Side-chain changes in a nanobody against a bacterial lactoylglutathione lyase relative

The target is a predicted bacterial enzyme related to lactoylglutathione lyase.

Target sequence: MVLLPQLNQHGDVKMSAEIPLVWSEIPVADMARAKRFYQEVLGLHCSEDPMPECEYVSVSRTSGDTACFGLIKHPQMAPSMTASVVYLHLGDKLGTTIGQLEAQGVQILLPPMPIKKGECGYCAQIADSEGNRLGLWAMQL

Starting nanobody, numbered sequentially rather than by an antibody scheme: QVQLQESGGGLVQAGGSLRLSCAASGSIASIYYRTWYRQAPGKQREWVATMNSEGETAYASSVEGRFTLSRDNAKNTVYLQMNSLKPEDTAVYYCNLNQNNKQYWGQGTQVTVSS

The two are predicted to dock like this:
Amino acid sequence: MVLLPQLNQHGDVKMSAEIPLVWSEIPVADMARAKRFYQEVLGLHCSEDPMPECEYVSVSRTSGDTACFGLIKHPQMAPSMTASVVYLHLGDKLGTTIGQLEAQGVQILLPPMPIKKGECGYCAQIADSEGNRLGLWAMQL
Amino acid sequence: QVQLQESGGGLVQAGGSLRLSCAASGSIASIYYRTWYRQAPGKQREWVATMNSEGETAYASSVEGRFTLSRDNAKNTVYLQMNSLKPEDTAVYYCNLNQNNKQYWGQGTQVTVSS
Repeated sequence: MVLLPQLNQHGDVKMSAEIPLVWSEIPVADMARAKRFYQEVLGLHCSEDPMPECEYVSVSRTSGDTACFGLIKHPQMAPSMTASVVYLHLGDKLGTTIGQLEAQGVQILLPPMPIKKGECGYCAQIADSEGNRLGLWAMQL
Repeated sequence: QVQLQESGGGLVQAGGSLRLSCAASGSIASIYYRTWYRQAPGKQREWVATMNSEGETAYASSVEGRFTLSRDNAKNTVYLQMNSLKPEDTAVYYCNLNQNNKQYWGQGTQVTVSS
């Protein structure tokens, strides 16, 4: 089951409608564990979003922001290291972010590296609490 | 199974230089990442620099222009040349290798920069 994002309070979907990617869903095996990871380790805001056939949490940068993606627990959607990678922008300096995550015990799968010699920023990859490969991106190290 | 050994730390005056080495032994994959982290007293460990198996590098902004990674593939060793050292660079420096979704760590080498 795929859930579409809701419009923000201002009824403005211009950025979402103009960009072909409108939502992402990250499968989780244990929602309580995933919420702790995404809130306490990644510093994001999670809101429970009751759905008929799954456990669902909407994720935003802060409590005042429009949600950006969902965490979904559904029997047909399993975490994976070998599927699509969702990239998140958590902080402005990727090296600082990676150091902080490593210090908290997060598994670093790919340390920070430039994209096109830094012209498109920098990327890294980590494992989330559920066994998904998660991308991180920033314009600076 | 991979083992890492750091060396080259020591005491140096501000403005000085040191070269750290990290020798790797065991089965080294064709795709890998060699990273230095450091941990100063009372602080969390921070990322310093990474080199991939193609030789491409990335540096933390606090060290860019002063620190340079290099390698000797025959010895499976990476080096961190640290120039223009500052007291803020005082830390235990740890080398790290990522390959096949696993990390390997050295035991660390102390660098102390006196003012």

All structures and outcomes here are computed, and none has been confirmed by experiment.

The first variant, Y33S with N101M, is predicted to bind less tightly than the starting nanobody, which is the first template. In CDR1, Y33 lies against target L110, P111 and M113, whereas serine hardly reaches them. In CDR3, N101 contacts target L109 and hydrogen-bonds to R133 and, through its backbone, Q107. Methionine merely rests against R133. The pose shifts, making some new contacts but breaking the salt bridge from binder R45 to target E102. Either change could be responsible.

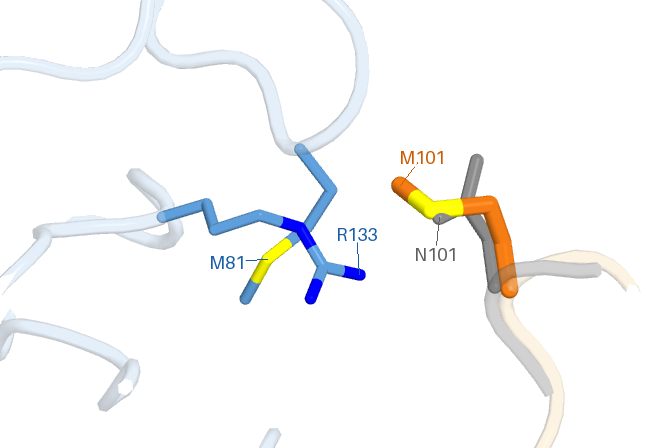
N101M near target M81 and R133, with the old binder overlaid on the new pose, the old side chain gray, the new one orange and target residues blue. In every panel, a dashed line is a polar contact in that particular model; the discussion ignores those that don't recur across predictions.

With N52G in place, the binder is predicted to outperform the template. This CDR2 asparagine sits against target M113. Glycine gives up most of that contact, but binder A58 now meets target L141. Removing the side chain may let the loop settle closer, or allow a backbone shape that other residues resist. N52G joins the template.

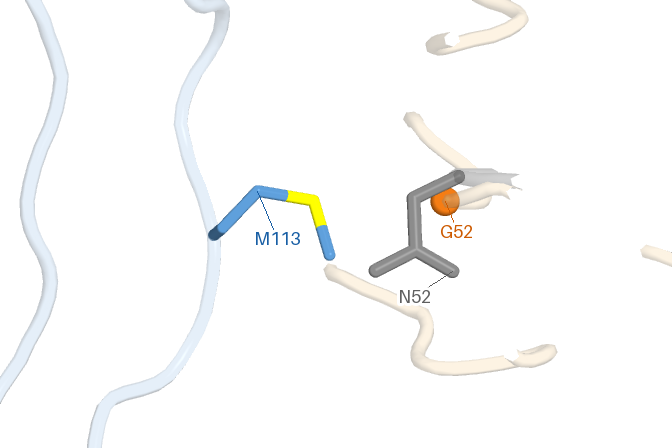
N52G beside target M113.

Y33V with T57Y likely makes a far looser binder, and the model cannot place it reliably. Valine is much shorter than the tyrosine spanning target L110, P111 and M113, while T57Y adds a ring where CDR2 only grazes target P114. Losing aromatic cover of that nonpolar patch is a plausible cause, though the two changes are not separated.

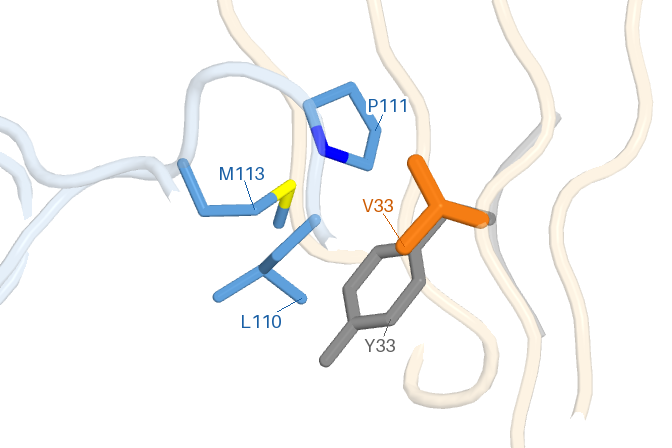
Y33V overlaid on the earlier pose, with target L110, P111 and M113.

The T35S and T57D variant is predicted to bind about as tightly as the template. Binder position 35 just brushes target P111 before and after, and position 57 does the same with P114. Such marginal contacts may explain why dropping a methyl group and adding a charge matter so little. Neither change is kept.

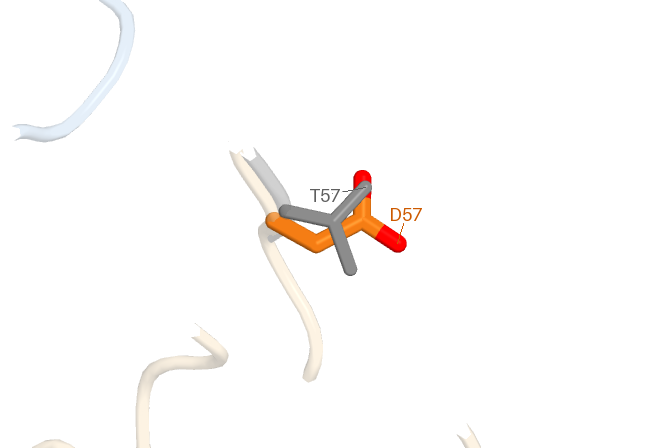
T57D, with no target residue near enough to draw.

Given G52V and N101S, the binder falls far below the template in the prediction, with no dependable pose. Valine puts a branched side chain back beside target M113, and serine may be too short to reach target R133 as asparagine does. Both could hurt.

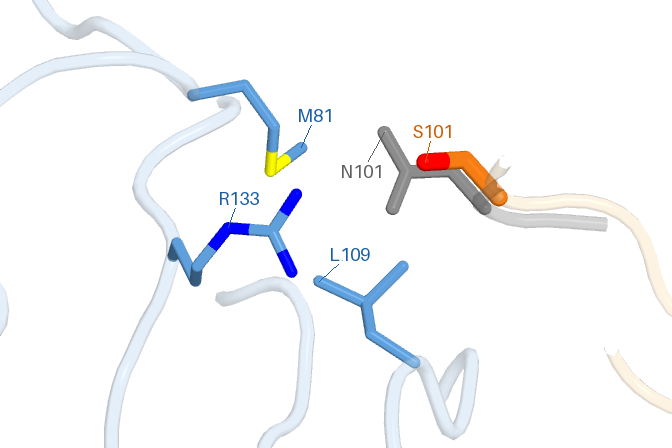
N101S overlaid on the earlier pose, with target M81, L109 and R133.

N101W with Q103I is expected to loosen binding greatly, and the complex becomes uncertain. In the template, N101 makes polar contacts with target Q107 and R133, while Q103 only skims target Q107 and I108. Two hydrophobic replacements, one very bulky, may suit this partly polar edge poorly.

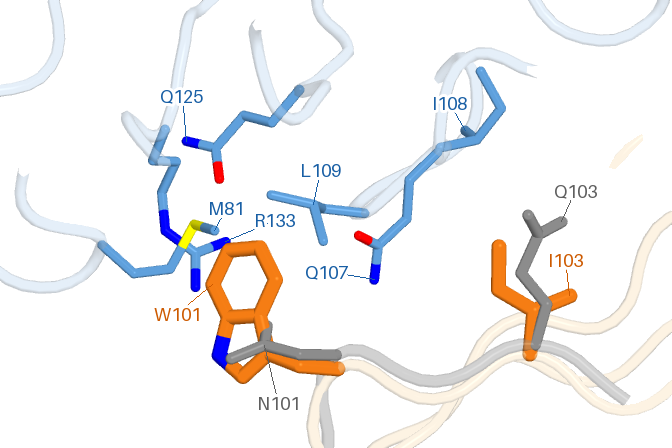
N101W and Q103I overlaid on the earlier pose, near target Q107, I108, L109 and R133.

For the T35V and N98P variant, predicted binding is far weaker than the template's, again without a trustworthy pose. N98 in CDR3 hydrogen-bonds to the backbone of target I108 and lies against P111. Proline has no hydrogen-bond donor and restricts the loop, which makes it my main suspect, although T35V also removes a hydroxyl near target P111.

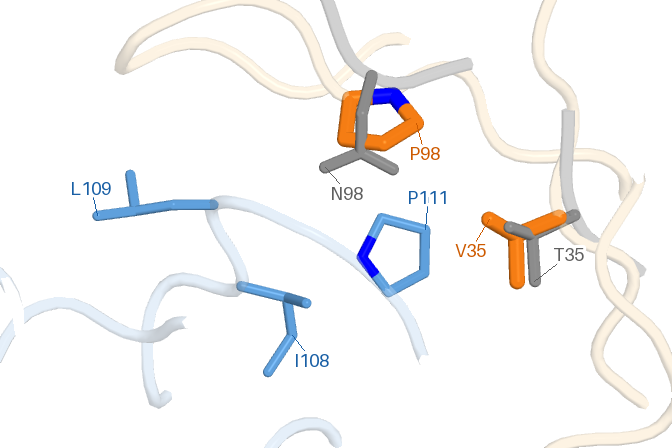
N98P and T35V overlaid on the earlier pose, with target I108, L109 and P111.

With E56D and N101D, the binder comes out ahead of the template in the model. D101 keeps the backbone hydrogen bond to target Q107 and the contact with L109, and its hydrogen bond to R133 becomes a salt bridge. Aspartate has nearly the shape of asparagine, so it can add charge without needing more room. D56 in CDR2 touches target M113 as glutamate did. The salt bridge is the tempting explanation, but it is not isolated, and both changes go into the template.

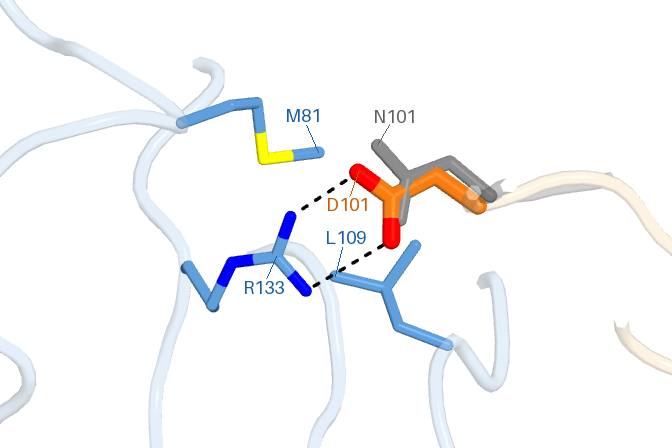
N101D with target M81, L109 and R133.

T50V plus N98V likely weakens binding. At position 50 in CDR2, valine is about threonine's size and keeps the contacts with target P111 and M113. V98, however, loses the hydrogen bond to the target I108 backbone and barely reaches that loop, and binder A58 leaves target L141. The missing hydrogen bond may be the larger cost.

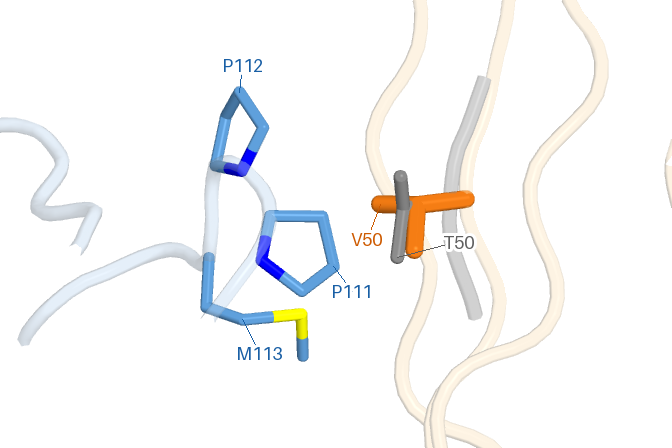
T50V with target P111, P112 and M113.

The D101R variant is predicted to bind far less tightly than the template. The backbone bond to target Q107 and the contact with L109 survive, but the salt bridge gives way to a positive charge next to target R133. Because this is a single change, it is good evidence that charge matters here, though arginine's length could contribute too.

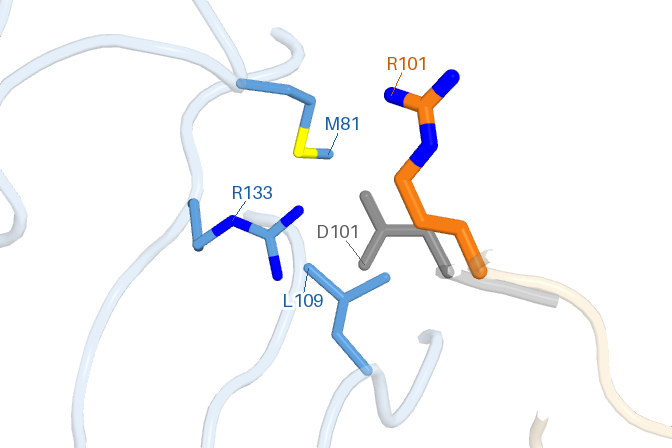
D101R with target M81, L109 and R133.

Carrying Y33I and G52D, the binder is computed to do far worse than the template and finds no convincing pose. Isoleucine is hydrophobic but lacks the broad ring that covers target L110, P111 and M113. Aspartate brings both volume and charge beside the nonpolar M113. The two changes fall on the same patch, and their effects cannot be told apart.

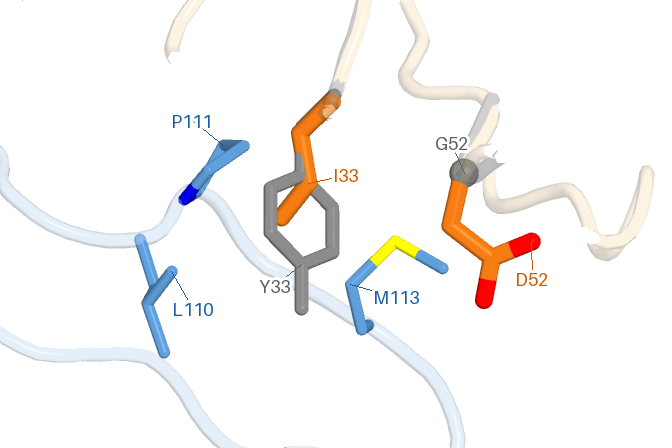
Y33I and G52D overlaid on the earlier pose, with target L110, P111 and M113.

T35S on its own likely leaves the binder neither tighter nor looser. Serine grazes target P111 just as threonine does, suggesting that the methyl group contributes little. The template keeps threonine.

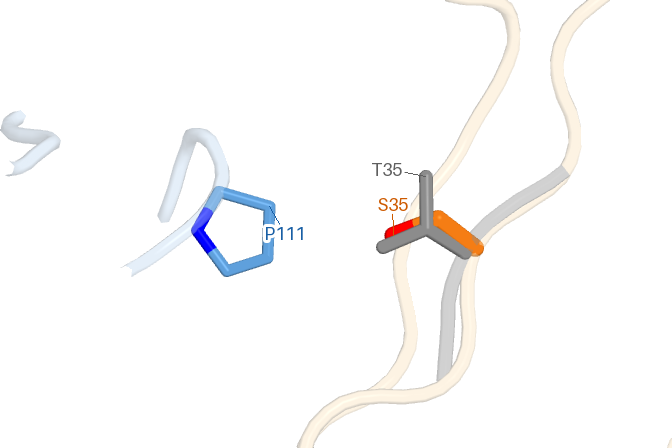
T35S near target P111.

The G52T variant binds much less tightly than the template, by prediction. Threonine restores contact with target M113, yet binder D56 loses its own contact with M113 and A58 loses target L141. A side chain here seems to hold the rest of CDR2 away, which also fits the gain from removing asparagine and the poor valine and aspartate variants. Filling an apparent gap can cost more than it adds.

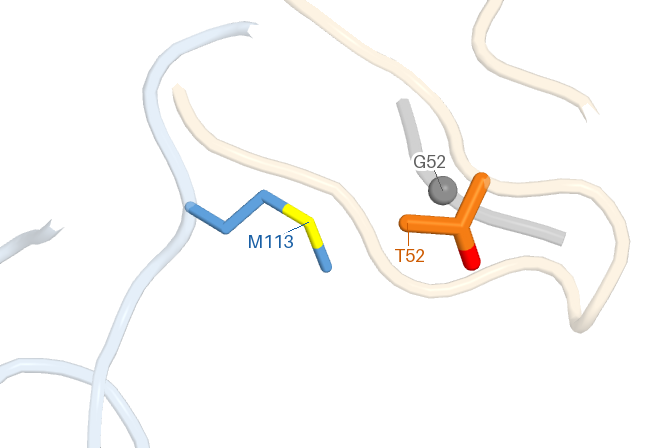
G52T beside target M113.

With T35S and Y59I together, the binder is predicted to beat the template. Since T35S alone made no clear difference, the gain probably comes from Y59I in CDR2, at least alongside S35. The contacts do not explain it: position 59 only brushes target L141 with either side chain, and position 35 stays marginal at P111. Both changes are carried forward.

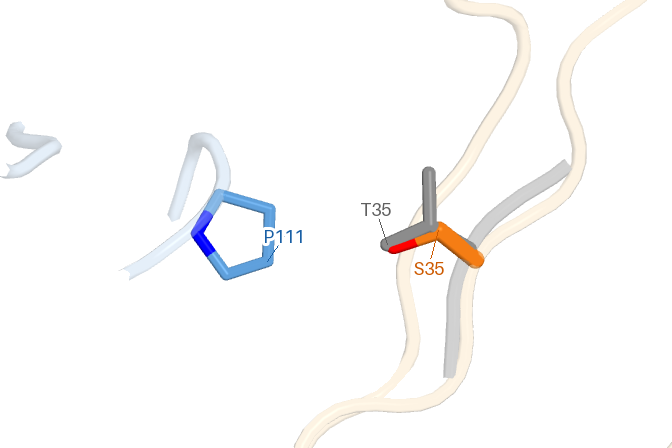
T35S near target P111.

I59N with D101W likely makes binding far weaker, and no reliable complex emerges. Tryptophan removes the charge that pairs with target R133 and puts a large ring beside L109, while asparagine makes position 59 polar near target L141. This echoes the earlier variant with W101, but in both cases a second change shares the suspicion.

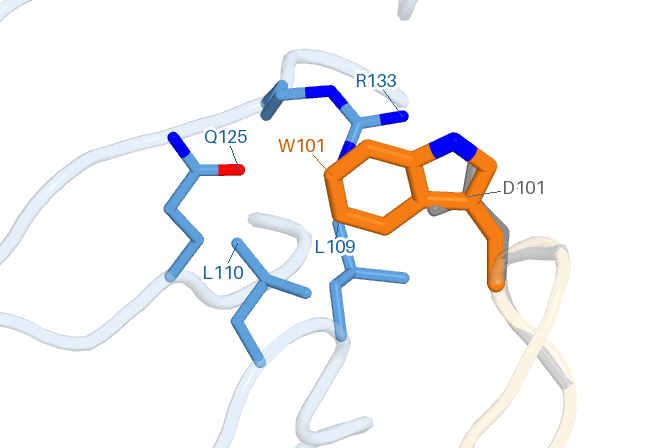
D101W overlaid on the earlier pose, with target L109, L110, Q125 and R133.

The T50L and D101E variant is expected to bind far less tightly than the template. Its contacts offer little explanation, as L50 still meets target P111 and M113, and E101 keeps the salt bridge to R133 and the contacts with Q107 and L109. Elsewhere, binder A58 loses target L141, Q44 moves from target A103 to Q100, and Q103 gains target I108. Both replacements are larger and may disturb the fit. Keeping the salt bridge is evidently not enough.

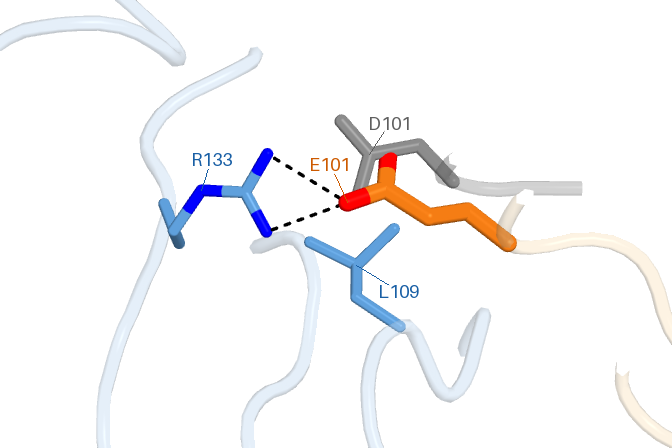
D101E with target L109 and R133.

With D56S and N98Q in place, the binder is predicted to underperform the template. Q98 still hydrogen-bonds to the backbone of target I108 and adds a bond to that of L109, but it leaves P111. S56 trades target M113 for P114, and binder T50 also loses M113. The extra hydrogen bond apparently does not make up for thinner packing on P111 and M113, whichever change is at fault.

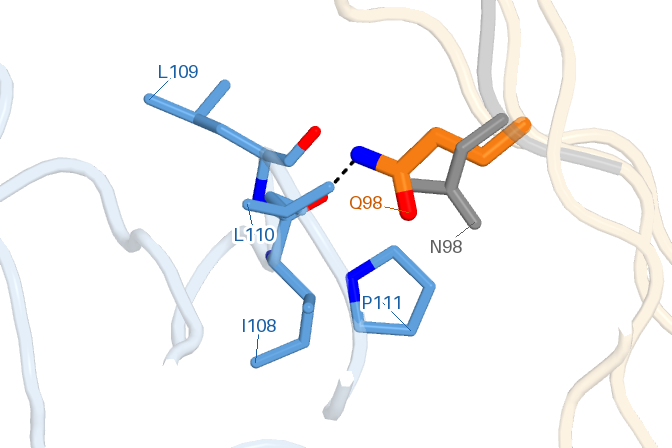
N98Q with target I108, L109, L110 and P111.

The best design overall therefore carries T35S, N52G, E56D, Y59I and N101D. It has a confidently modelled interface and is predicted to bind far better than the starting nanobody.

Final sequence: QVQLQESGGGLVQAGGSLRLSCAASGSIASIYYRSWYRQAPGKQREWVATMGSEGDTAIASSVEGRFTLSRDNAKNTVYLQMNSLKPEDTAVYYCNLNQNDKQYWGQGTQVTVSS

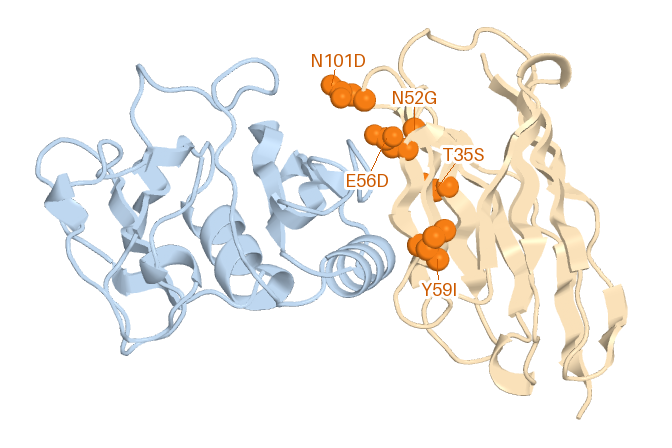
The final complex, with the target pale blue, the binder pale orange and side chains that differ from the start as orange spheres.

The predictions favor a binder that covers the target's nonpolar L110, P111 and M113 with an aromatic ring at position 33, supported by a compact T50 and by D56. Every variant with a smaller residue at 33 fares worse, though each has a second change. Position 52 does best as glycine, which seems to let A58 reach target L141. Isoleucine is favored over tyrosine at 59 for reasons the contacts do not show, and position 35 accepts serine or threonine.

In CDR3, the predictions favor asparagine at 98 to bond with the target I108 backbone while resting on P111, and a short acidic side chain at 101 facing target R133. The framework supplies the rest, with Y37, R45 and W105 around target E102, Q44 on A103, and W47 on G95, P112 and L141. None of these framework positions was varied, so their preferences remain open.

The clearest things to avoid, according to the model, are a side chain at 52, particularly threonine, and a positive charge at 101. The paired changes also argue, less firmly, against bulk at 50 or 101 and against giving up the hydrogen bond at 98.